The target was a CdiI immunity protein domain-containing protein, or possibly one domain of it, with this sequence: MPVQKYKKYYTLMFDQNKELFDHFAKIHHGYQADPSAWSDQFHQVGQDIKDVMRDWERRLCSGTERGHYAQYSSKLAEKFWLEIKQEFPLIDEVGLIKKQLAHSRLLKK

The starting binder was a nanobody with this sequence: QVQLVESGGALVQPGGSLRLSCAASGFPFRLYYMRWYRQAPGKEREWVAGMRGYSGSTSYEDSVKGRFTISRDDARNTVYLQMNSLKPEDTAVYYCNVGIYGDYWGQGTQVTVSS

The two are predicted to dock like this:
């Protein structure tokens, strides 16, 4: 069975950054259970995680975001992020703490 | 257990250079954001520079940009601060820092820039 492109790219992203993603999985699990105890690691390591995820999203969508393929690129990106959120459901919280400016505080520190 | 040990502070003339070191242990050093702070007598501790572990991205407080360079050696678990064109205003105790289960700090190293 052919592997869907977004699943292949998710696997490659993880495999090529395995130490980072394995460590973040532990942090993410801790953050789900106790956000205040894990907040610093979650947002600190999570920033690098999101940068890698955005880079691989760009690679996934390369050559499909122009002309007739723009809608196709948007669908690939959507499925890629759904694949991410199966493992990392709180990924969108990286950089945010319940409408507080903790992200600005972490960046200045 | 997390440990941070700063070294390399000294008395130096204005315009001089120093390199500070921070030896780190007890965490996966190469994955973590390492920071330098400083505290002058009677003042609050202030952020100086930071370097992300994985990406290697650096950032600096405006007053030290172009003069100070943060770097790291992942094989030695050590972060550095190269300080050039030193000014009397740079006189402070310099601390390294990592955020993991709360903030961890070293004991600091004294830099004195005296004319």
């Amino acid at each position: 069975m052919p592997v869907q492109k977004y699943k292949k790219y998710y696997t490659l992203m993880f495999d090529q950054n395995k130490e980072l993603f394995d460590h973040f999985a532990k942090i993410h699990h801790g953050y789900q259970a106790d956000p205040s105890a894990w907040s610093d690691q979650f947002h600190q390591v999570g920033q690098d995680i999101k940068d890698v995820m955005r880079d691989w999203e760009r690679r996934l969508c390369s050559g499909t975001e122009r002309g007739h393929y723009a809608q196709y690129s948007s669908k690939l990106a959507e499925k890629f992020w759904l694949e991410i959120k199966q493992e990392f459901p709180l990924i969108d919280e990286v950089g945010l703490i319940k409408k507080q400016l903790a992200h600005s505080r972490l960046l200045k520190k | 257990q997390v440990q941070l040990v700063e070294s390399g502070g000294a008395l130096v003339q204005p315009g001089g250079s120093l390199r500070l070191s921070c030896a780190a242990s007890g965490f996966p050093f190469r994955l973590y954001y390492m920071r330098w702070y400083r505290q002058a007598p009677g003042k609050e501790r202030e952020w100086v520079a930071g370097m992300r572990g994985y990406s290697g991205s650096t950032s600096y407080e405006d007053s030290v940009k172009g003069r100070f360079t943060i770097s790291r050696d992942d094989a030695r678990n050590t972060v550095y601060l190269q300080m050039n064109s030193l000014k009397p205003e740079d006189t402070a105790v310099y601390y390294c820092n990592v955020g993991i289960y709360g903030d961890y700090w070293g004991q600091g190293t004294q830099v004195t820039v005296s004319s």

The site was largely helical. The nanobody's CDR1 lay against the target's Glu19, Leu20, His23, Gln41 and Val45, while CDR2 faced an acidic patch at Asp48 and Asp51. CDR3 met the target's Trp38, Gln41 and Gln44, and the framework residue Trp47 touched the target's terminal Lys109. Residues are numbered sequentially along each chain, without an antibody numbering scheme.

All structures and all effects of sequence changes came from computational prediction, and none was measured. Each variant was made from, and compared with, the best design up to that point, called the parent sequence.

The first variant had asparagine in place of Tyr33 in CDR1 and glutamate in place of Arg52 in CDR2. It was predicted to destabilize the complex and could not be placed with confidence. Tyr33 had rested on the target's Gln44 and hydrogen-bonded to the backbone of Lys109. Arg52 had formed salt bridges with the target's Asp48 and Asp51, which would probably repel a glutamate, although this variant could not separate the two swaps.

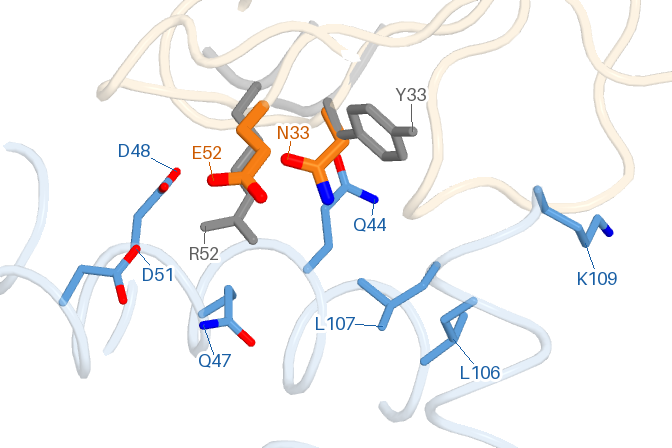
Asparagine 33 and glutamate 52, overlaid on the parent's pose near the target's Gln44, Asp48, Asp51 and Lys109, with old side chains gray, new ones orange and target residues blue. These views use one predicted model apiece and draw its polar contacts as dashes; the text goes by what most predictions agree on, which may be fewer bonds.

Arginine in place of Tyr54 in CDR2 was predicted to destabilize the complex. The tyrosine had hydrogen-bonded to the target's Asn17 and lain against Leu20, Asp48 and Val52. No reliable pose emerged for arginine, which suggested that this partly hydrophobic spot suited an aromatic ring better than a flexible cation, despite the nearby acid.

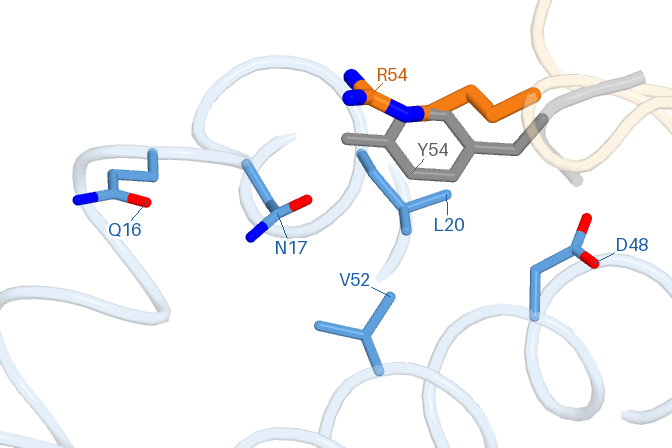
Arginine in place of Tyr54, overlaid on the parent's pose near the target's Asn17, Leu20, Asp48 and Val52.

With phenylalanine in place of Leu31 in CDR1, predicted stability was essentially unchanged. Both side chains sat against the target's Glu19, Leu20 and His23, so there appeared to be room for either. Elsewhere, small gains and losses accompanied the swap: the binder's Arg35 reached the target's Arg105, while Pro28 lost touch with the target's His23. The parent sequence was kept.

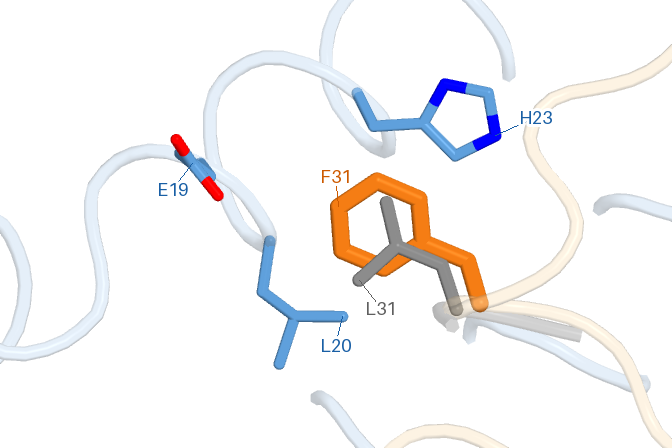
Phenylalanine in place of Leu31, beside the target's Glu19, Leu20 and His23.

Glutamine in place of Arg30, also in CDR1, was predicted to destabilize the complex, and its pose was uncertain. The arginine had formed a salt bridge with the target's Glu19. Glutamine can donate hydrogen bonds but is shorter and uncharged, so the loss of that ion pair was the likely cause.

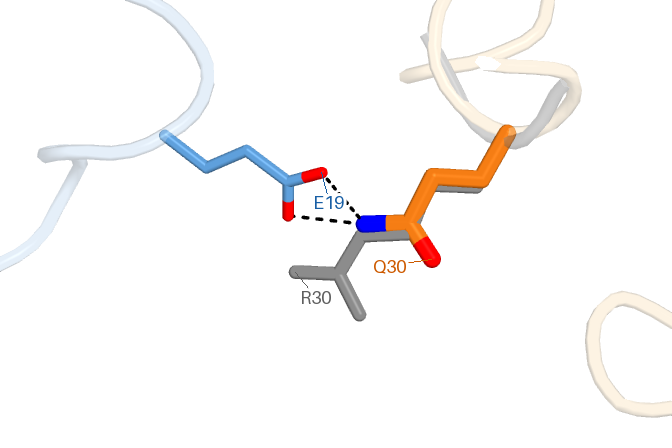
Glutamine in place of Arg30, near the target's Glu19.

The next variant combined arginine in place of Tyr32 in CDR1 with glycine in place of Ser55 in CDR2. Destabilization was predicted, with no dependable pose. Tyr32 had nestled among the target's His23, Gln41 and Val45, hydrogen-bonding to the histidine, and Ser55 had hydrogen-bonded to the target's Asp48. Losing either the ring or the serine hydroxyl could have been responsible.

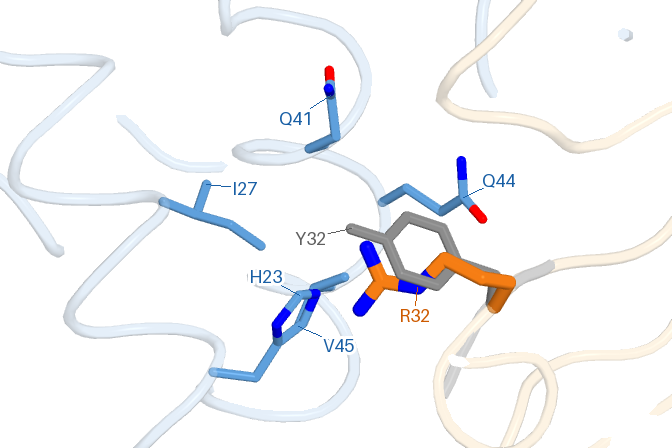
Arginine in place of Tyr32, overlaid on the parent's pose near the target's His23, Gln41 and Val45.

Tryptophan in place of Arg35 in CDR1, together with glutamate in place of Arg52, was predicted to destabilize the complex. Arg35 had only grazed the target's Lys109, whereas Arg52 had paired with the acidic patch. Charge repulsion was again a plausible cause, but without a trustworthy pose the bulky tryptophan could not be ruled out.

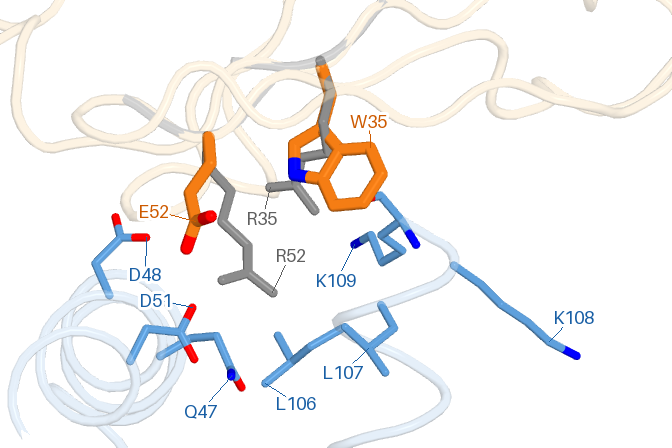
Tryptophan 35 and glutamate 52, overlaid on the parent's pose near the target's Asp48, Asp51 and Lys109.

A variant with aspartate in place of Tyr33 and arginine in place of Tyr54 was predicted to form a less stable complex, and its position was unresolved. It gave up the rings that had met the target's Gln44 on one side and Leu20 and Val52 on the other. Since arginine at 54 had been unfavorable alone, little could be learned about the aspartate.

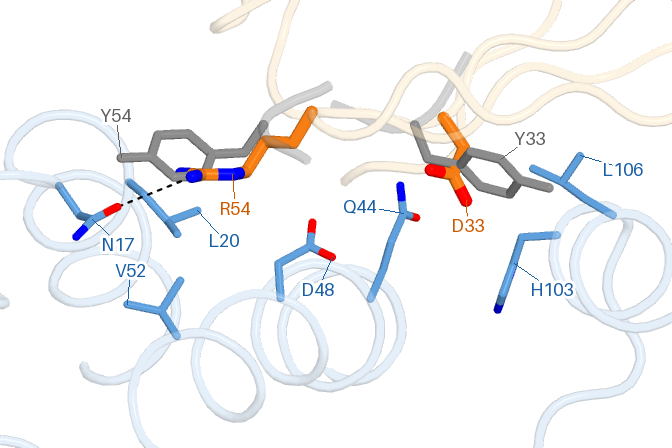
Aspartate 33 and arginine 54, with the target's Asn17, Leu20, Gln44, Asp48 and Val52.

Asparagine in place of Tyr33, this time alone, was predicted to stabilize the complex and became part of the parent sequence. The bond to the target's Lys109 disappeared, but residue 33 still rested on Gln44 and now made a backbone hydrogen bond to it. The binder's Asp103 also no longer sat close to the like-charged Asp40 of the target, though Tyr101 lost contact with the target's Trp38. Removing the ring may have let the loop settle better. The result also pointed to glutamate at 52 as the liability in the first variant.

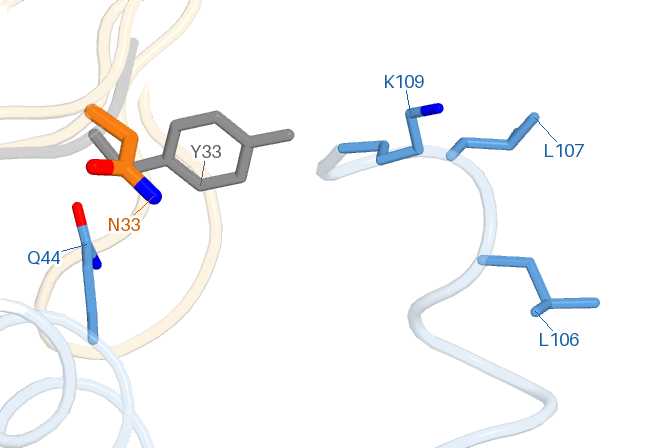
Asparagine in place of Tyr33, near the target's Gln44, Leu106 and Lys109.

Isoleucine in place of Tyr32 and methionine in place of Arg52 were together predicted to destabilize the complex severely, leaving no credible pose. In this parent, Tyr32 hydrogen-bonded to the target's His23 and Gln41, and Arg52 still paired with Asp48 and Asp51. Neither nonpolar replacement could supply such interactions, though their shares of the loss were unknown.

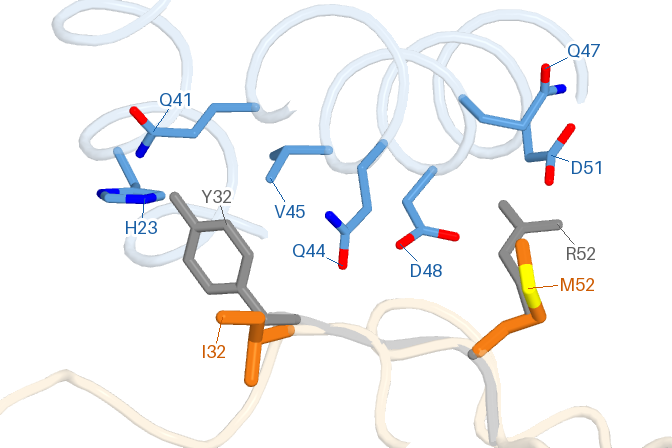
Isoleucine 32 and methionine 52, overlaid on the parent's pose near the target's His23, Gln41, Asp48 and Asp51.

For tyrosine in place of Pro28 in CDR1 with serine in place of Asp103 in CDR3, the prediction was a large destabilization. Pro28 had leaned on the target's His23, and Asp103 had by now formed a salt bridge with the target's Lys108. The variant had no well-defined pose, perhaps because it lost the proline's rigidity, the aspartate's charge or both.

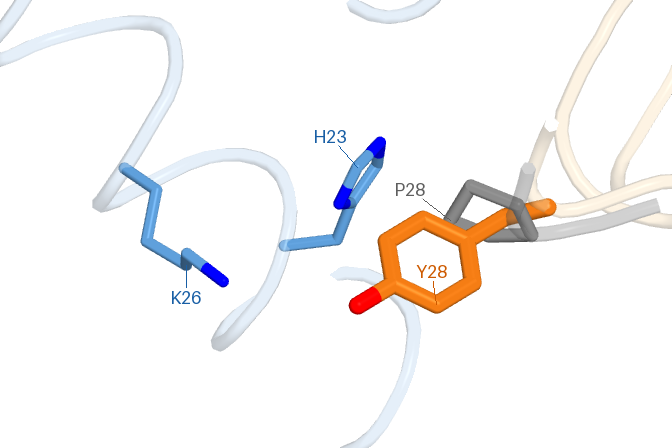
Tyrosine in place of Pro28, near the target's His23 and Lys26.

Glutamate in place of Asp103 left the predicted stability about where it was, and the swap was not kept. The longer acid made no lasting contact with the target, so the aspartate's salt bridge to Lys108 appeared dispensable, at least while the negative charge remained.

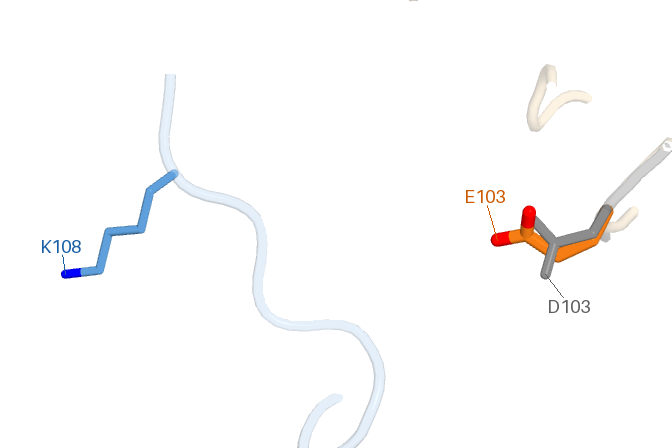
Glutamate in place of Asp103, near the target's Lys108.

Phenylalanine in place of Leu31, paired with lysine in place of Tyr101 in CDR3, was predicted to stabilize the complex, and both swaps entered the parent sequence. Phe31 kept the leucine's partners. Lys101 gave up the tyrosine's hydrogen bond to the target's Gln41 but lay against both Gln41 and Trp38, whose ring can suit a lysine's long chain and charge. The binder's Tyr32 also reached the target's Gln44. Phenylalanine had been neutral in an earlier parent, hinting that lysine mattered, but lysine was never tested alone.

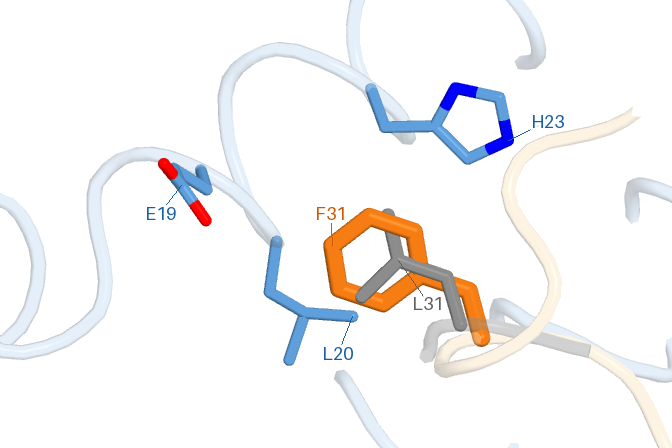
Phenylalanine in place of Leu31, against the target's Glu19, Leu20 and His23.

Glutamine in place of Asn33 was predicted neither to stabilize nor to destabilize the complex appreciably. The longer amide no longer rested on the target's Gln44, but the backbone hydrogen bond survived, which may explain the tolerance. Asparagine stayed.

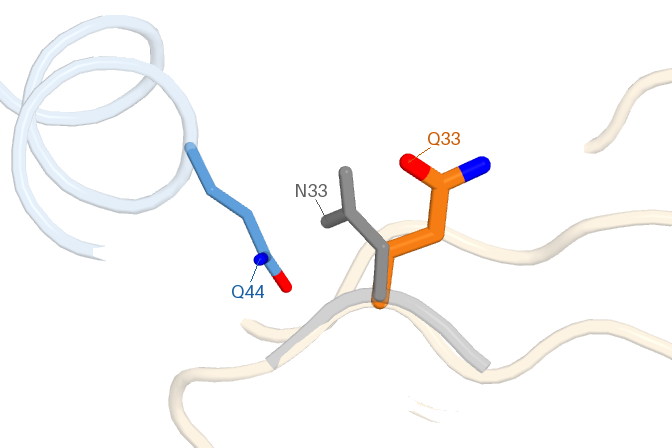
Glutamine in place of Asn33, beside the target's Gln44.

Leucine in place of Gly102 in CDR3 was predicted to destabilize the complex greatly and yielded no convincing pose. The glycine had only brushed the target's Asp40, so lost contacts did not explain the result. The loop may have needed a backbone shape that glycine adopts easily, or lacked room for a side chain.

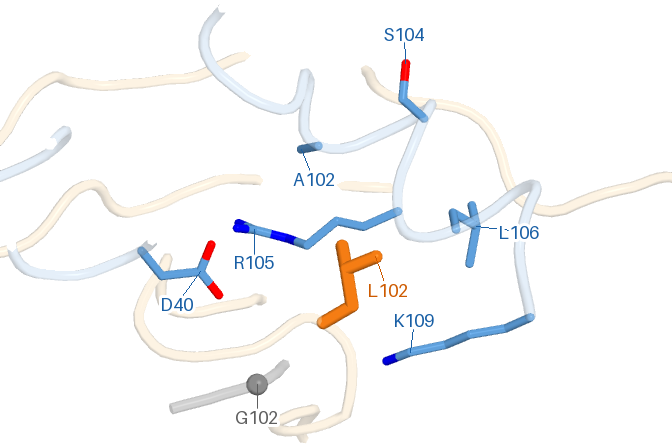
Leucine in place of Gly102, overlaid on the parent's pose near the target's Asp40, Arg105 and Leu106.

A variant carrying arginine in place of Tyr32 and aspartate in place of Lys101 was predicted to be far less stable in complex and could not be positioned reliably. It removed the tyrosine's network with the target's His23, Gln41, Gln44 and Val45, and the lysine's contact with Trp38 and Gln41. It also put an acid near the target's Asp40. Either swap might have sufficed.

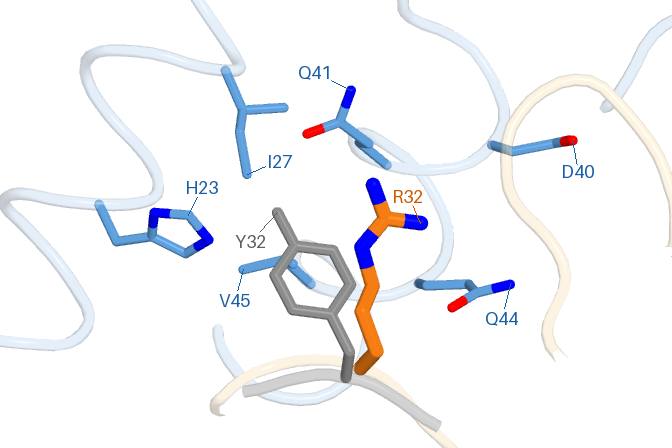
Arginine in place of Tyr32, among the target's His23, Gln41, Gln44 and Val45.

Leucine in place of Asn33 with glutamate in place of Arg35 was predicted to destabilize the complex. Leu33 kept the asparagine's contacts with the target's Gln44, while Glu35 traded an awkward proximity to the target's Arg105 for a hydrogen bond to Ser104. These seemingly harmless changes did not account for the outcome, but the nanobody's pose shifted, which may have worsened the fit elsewhere.

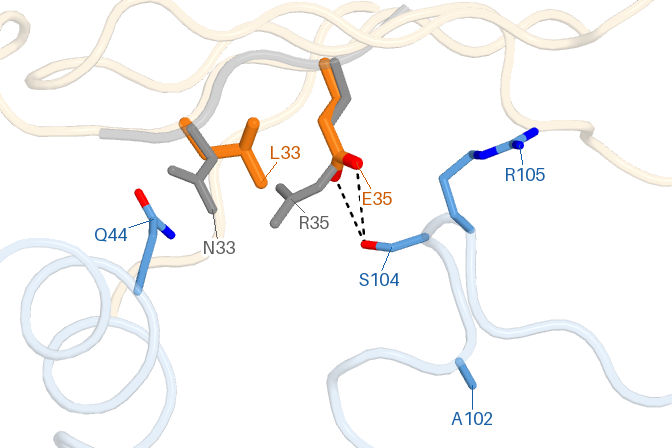
Leucine 33 and glutamate 35, with the target's Gln44, Ser104 and Arg105.

Isoleucine in place of Asp103 brought a large predicted destabilization and an indeterminate pose. In this parent the aspartate had no persistent partner on the target, so direct contacts offered no explanation. Because glutamate had been tolerated, an acid may have helped near the target's basic tail, or a branched hydrophobic residue may have disturbed the loop.

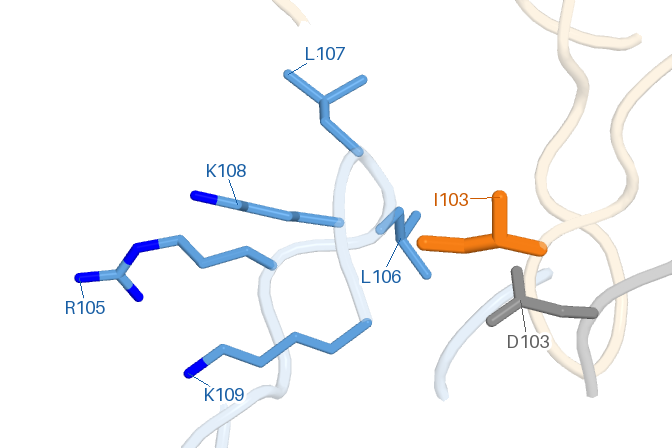
Isoleucine in place of Asp103, near the target's Arg105, Lys108 and Lys109.

Alanine in place of Ile100 in CDR3 was predicted to destabilize the complex sharply, with no secure placement. The isoleucine had pressed against the target's Gln41. A methyl group probably could not cover that surface or support the loop in the same way.

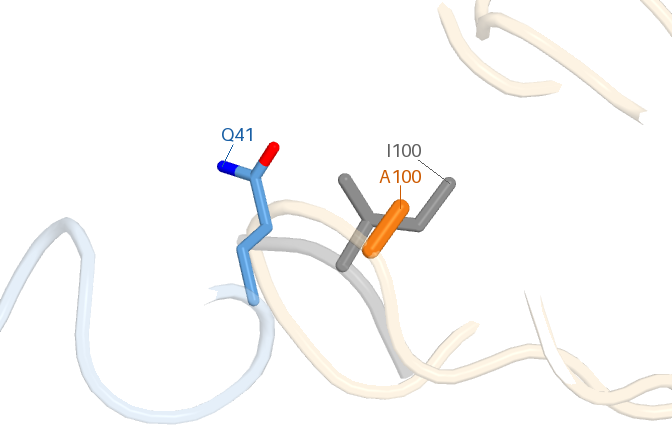
Alanine in place of Ile100, near the target's Gln41.

Isoleucine in place of Gly99 in CDR3 was predicted to stabilize the complex greatly and was kept. The backbone hydrogen bond to the target's Gln44 remained, and the new side chain fitted against Asp40, Arg105 and Leu106. The binder's Asn33 gained a hydrogen bond to the backbone of the target's Leu106, and Arg35 to the backbone of Arg105 and Lys109. The isoleucine apparently filled a gap and helped hold the target's tail against the nanobody.

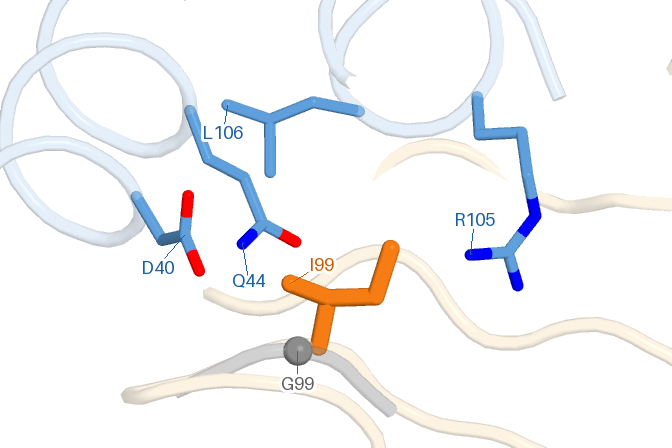
Isoleucine in place of Gly99, among the target's Asp40, Gln44, Arg105 and Leu106.

This was the best design overall, carrying Phe31, Asn33, Ile99 and Lys101. Its interface was modelled with confidence, and its complex was predicted to be far more stable than the starting one.

Its sequence was: QVQLVESGGALVQPGGSLRLSCAASGFPFRFYNMRWYRQAPGKEREWVAGMRGYSGSTSYEDSVKGRFTISRDDARNTVYLQMNSLKPEDTAVYYCNVIIKGDYWGQGTQVTVSS

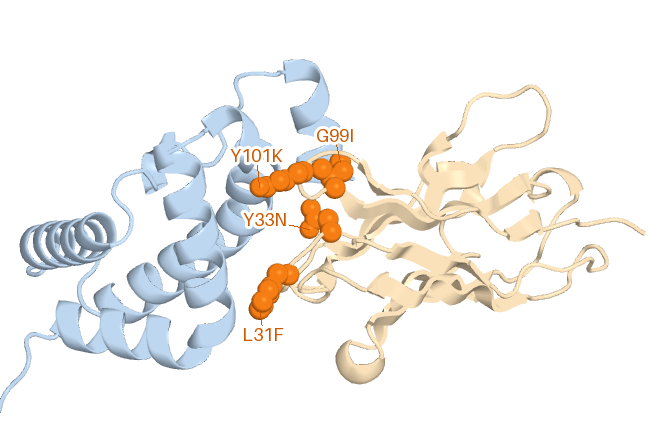
The final complex, with the target pale blue, the binder pale orange and side chains that differ from the start as orange spheres.

For this target, the predictions favored positive charge opposite the acids: the binder's Arg30 at Glu19, and Arg52 at Asp48 and Asp51. They favored tyrosine at 54, over the target's Leu20 and Val52, and at 32, between His23 and Gln41, although positions 32 and 52 were only changed alongside others. Position 31 accepted leucine or phenylalanine. At 33, an amide side chain was preferred to tyrosine, with the backbone bonding to the target's Gln44.

In CDR3, the predictions favored isoleucine at 99 and 100, glycine at 102 and an acid at 103, which finally paired with the target's Arg105. Lysine at 101, against the target's Trp38, was supported only as part of a pair. Arg35 held the backbone of the target's tail in the final model. The changes to avoid were neutralizing Arg30, facing the acidic patch with another acid, trading the ring at 54 for arginine, shrinking Ile100, and putting bulky hydrophobic residues at 102 or 103.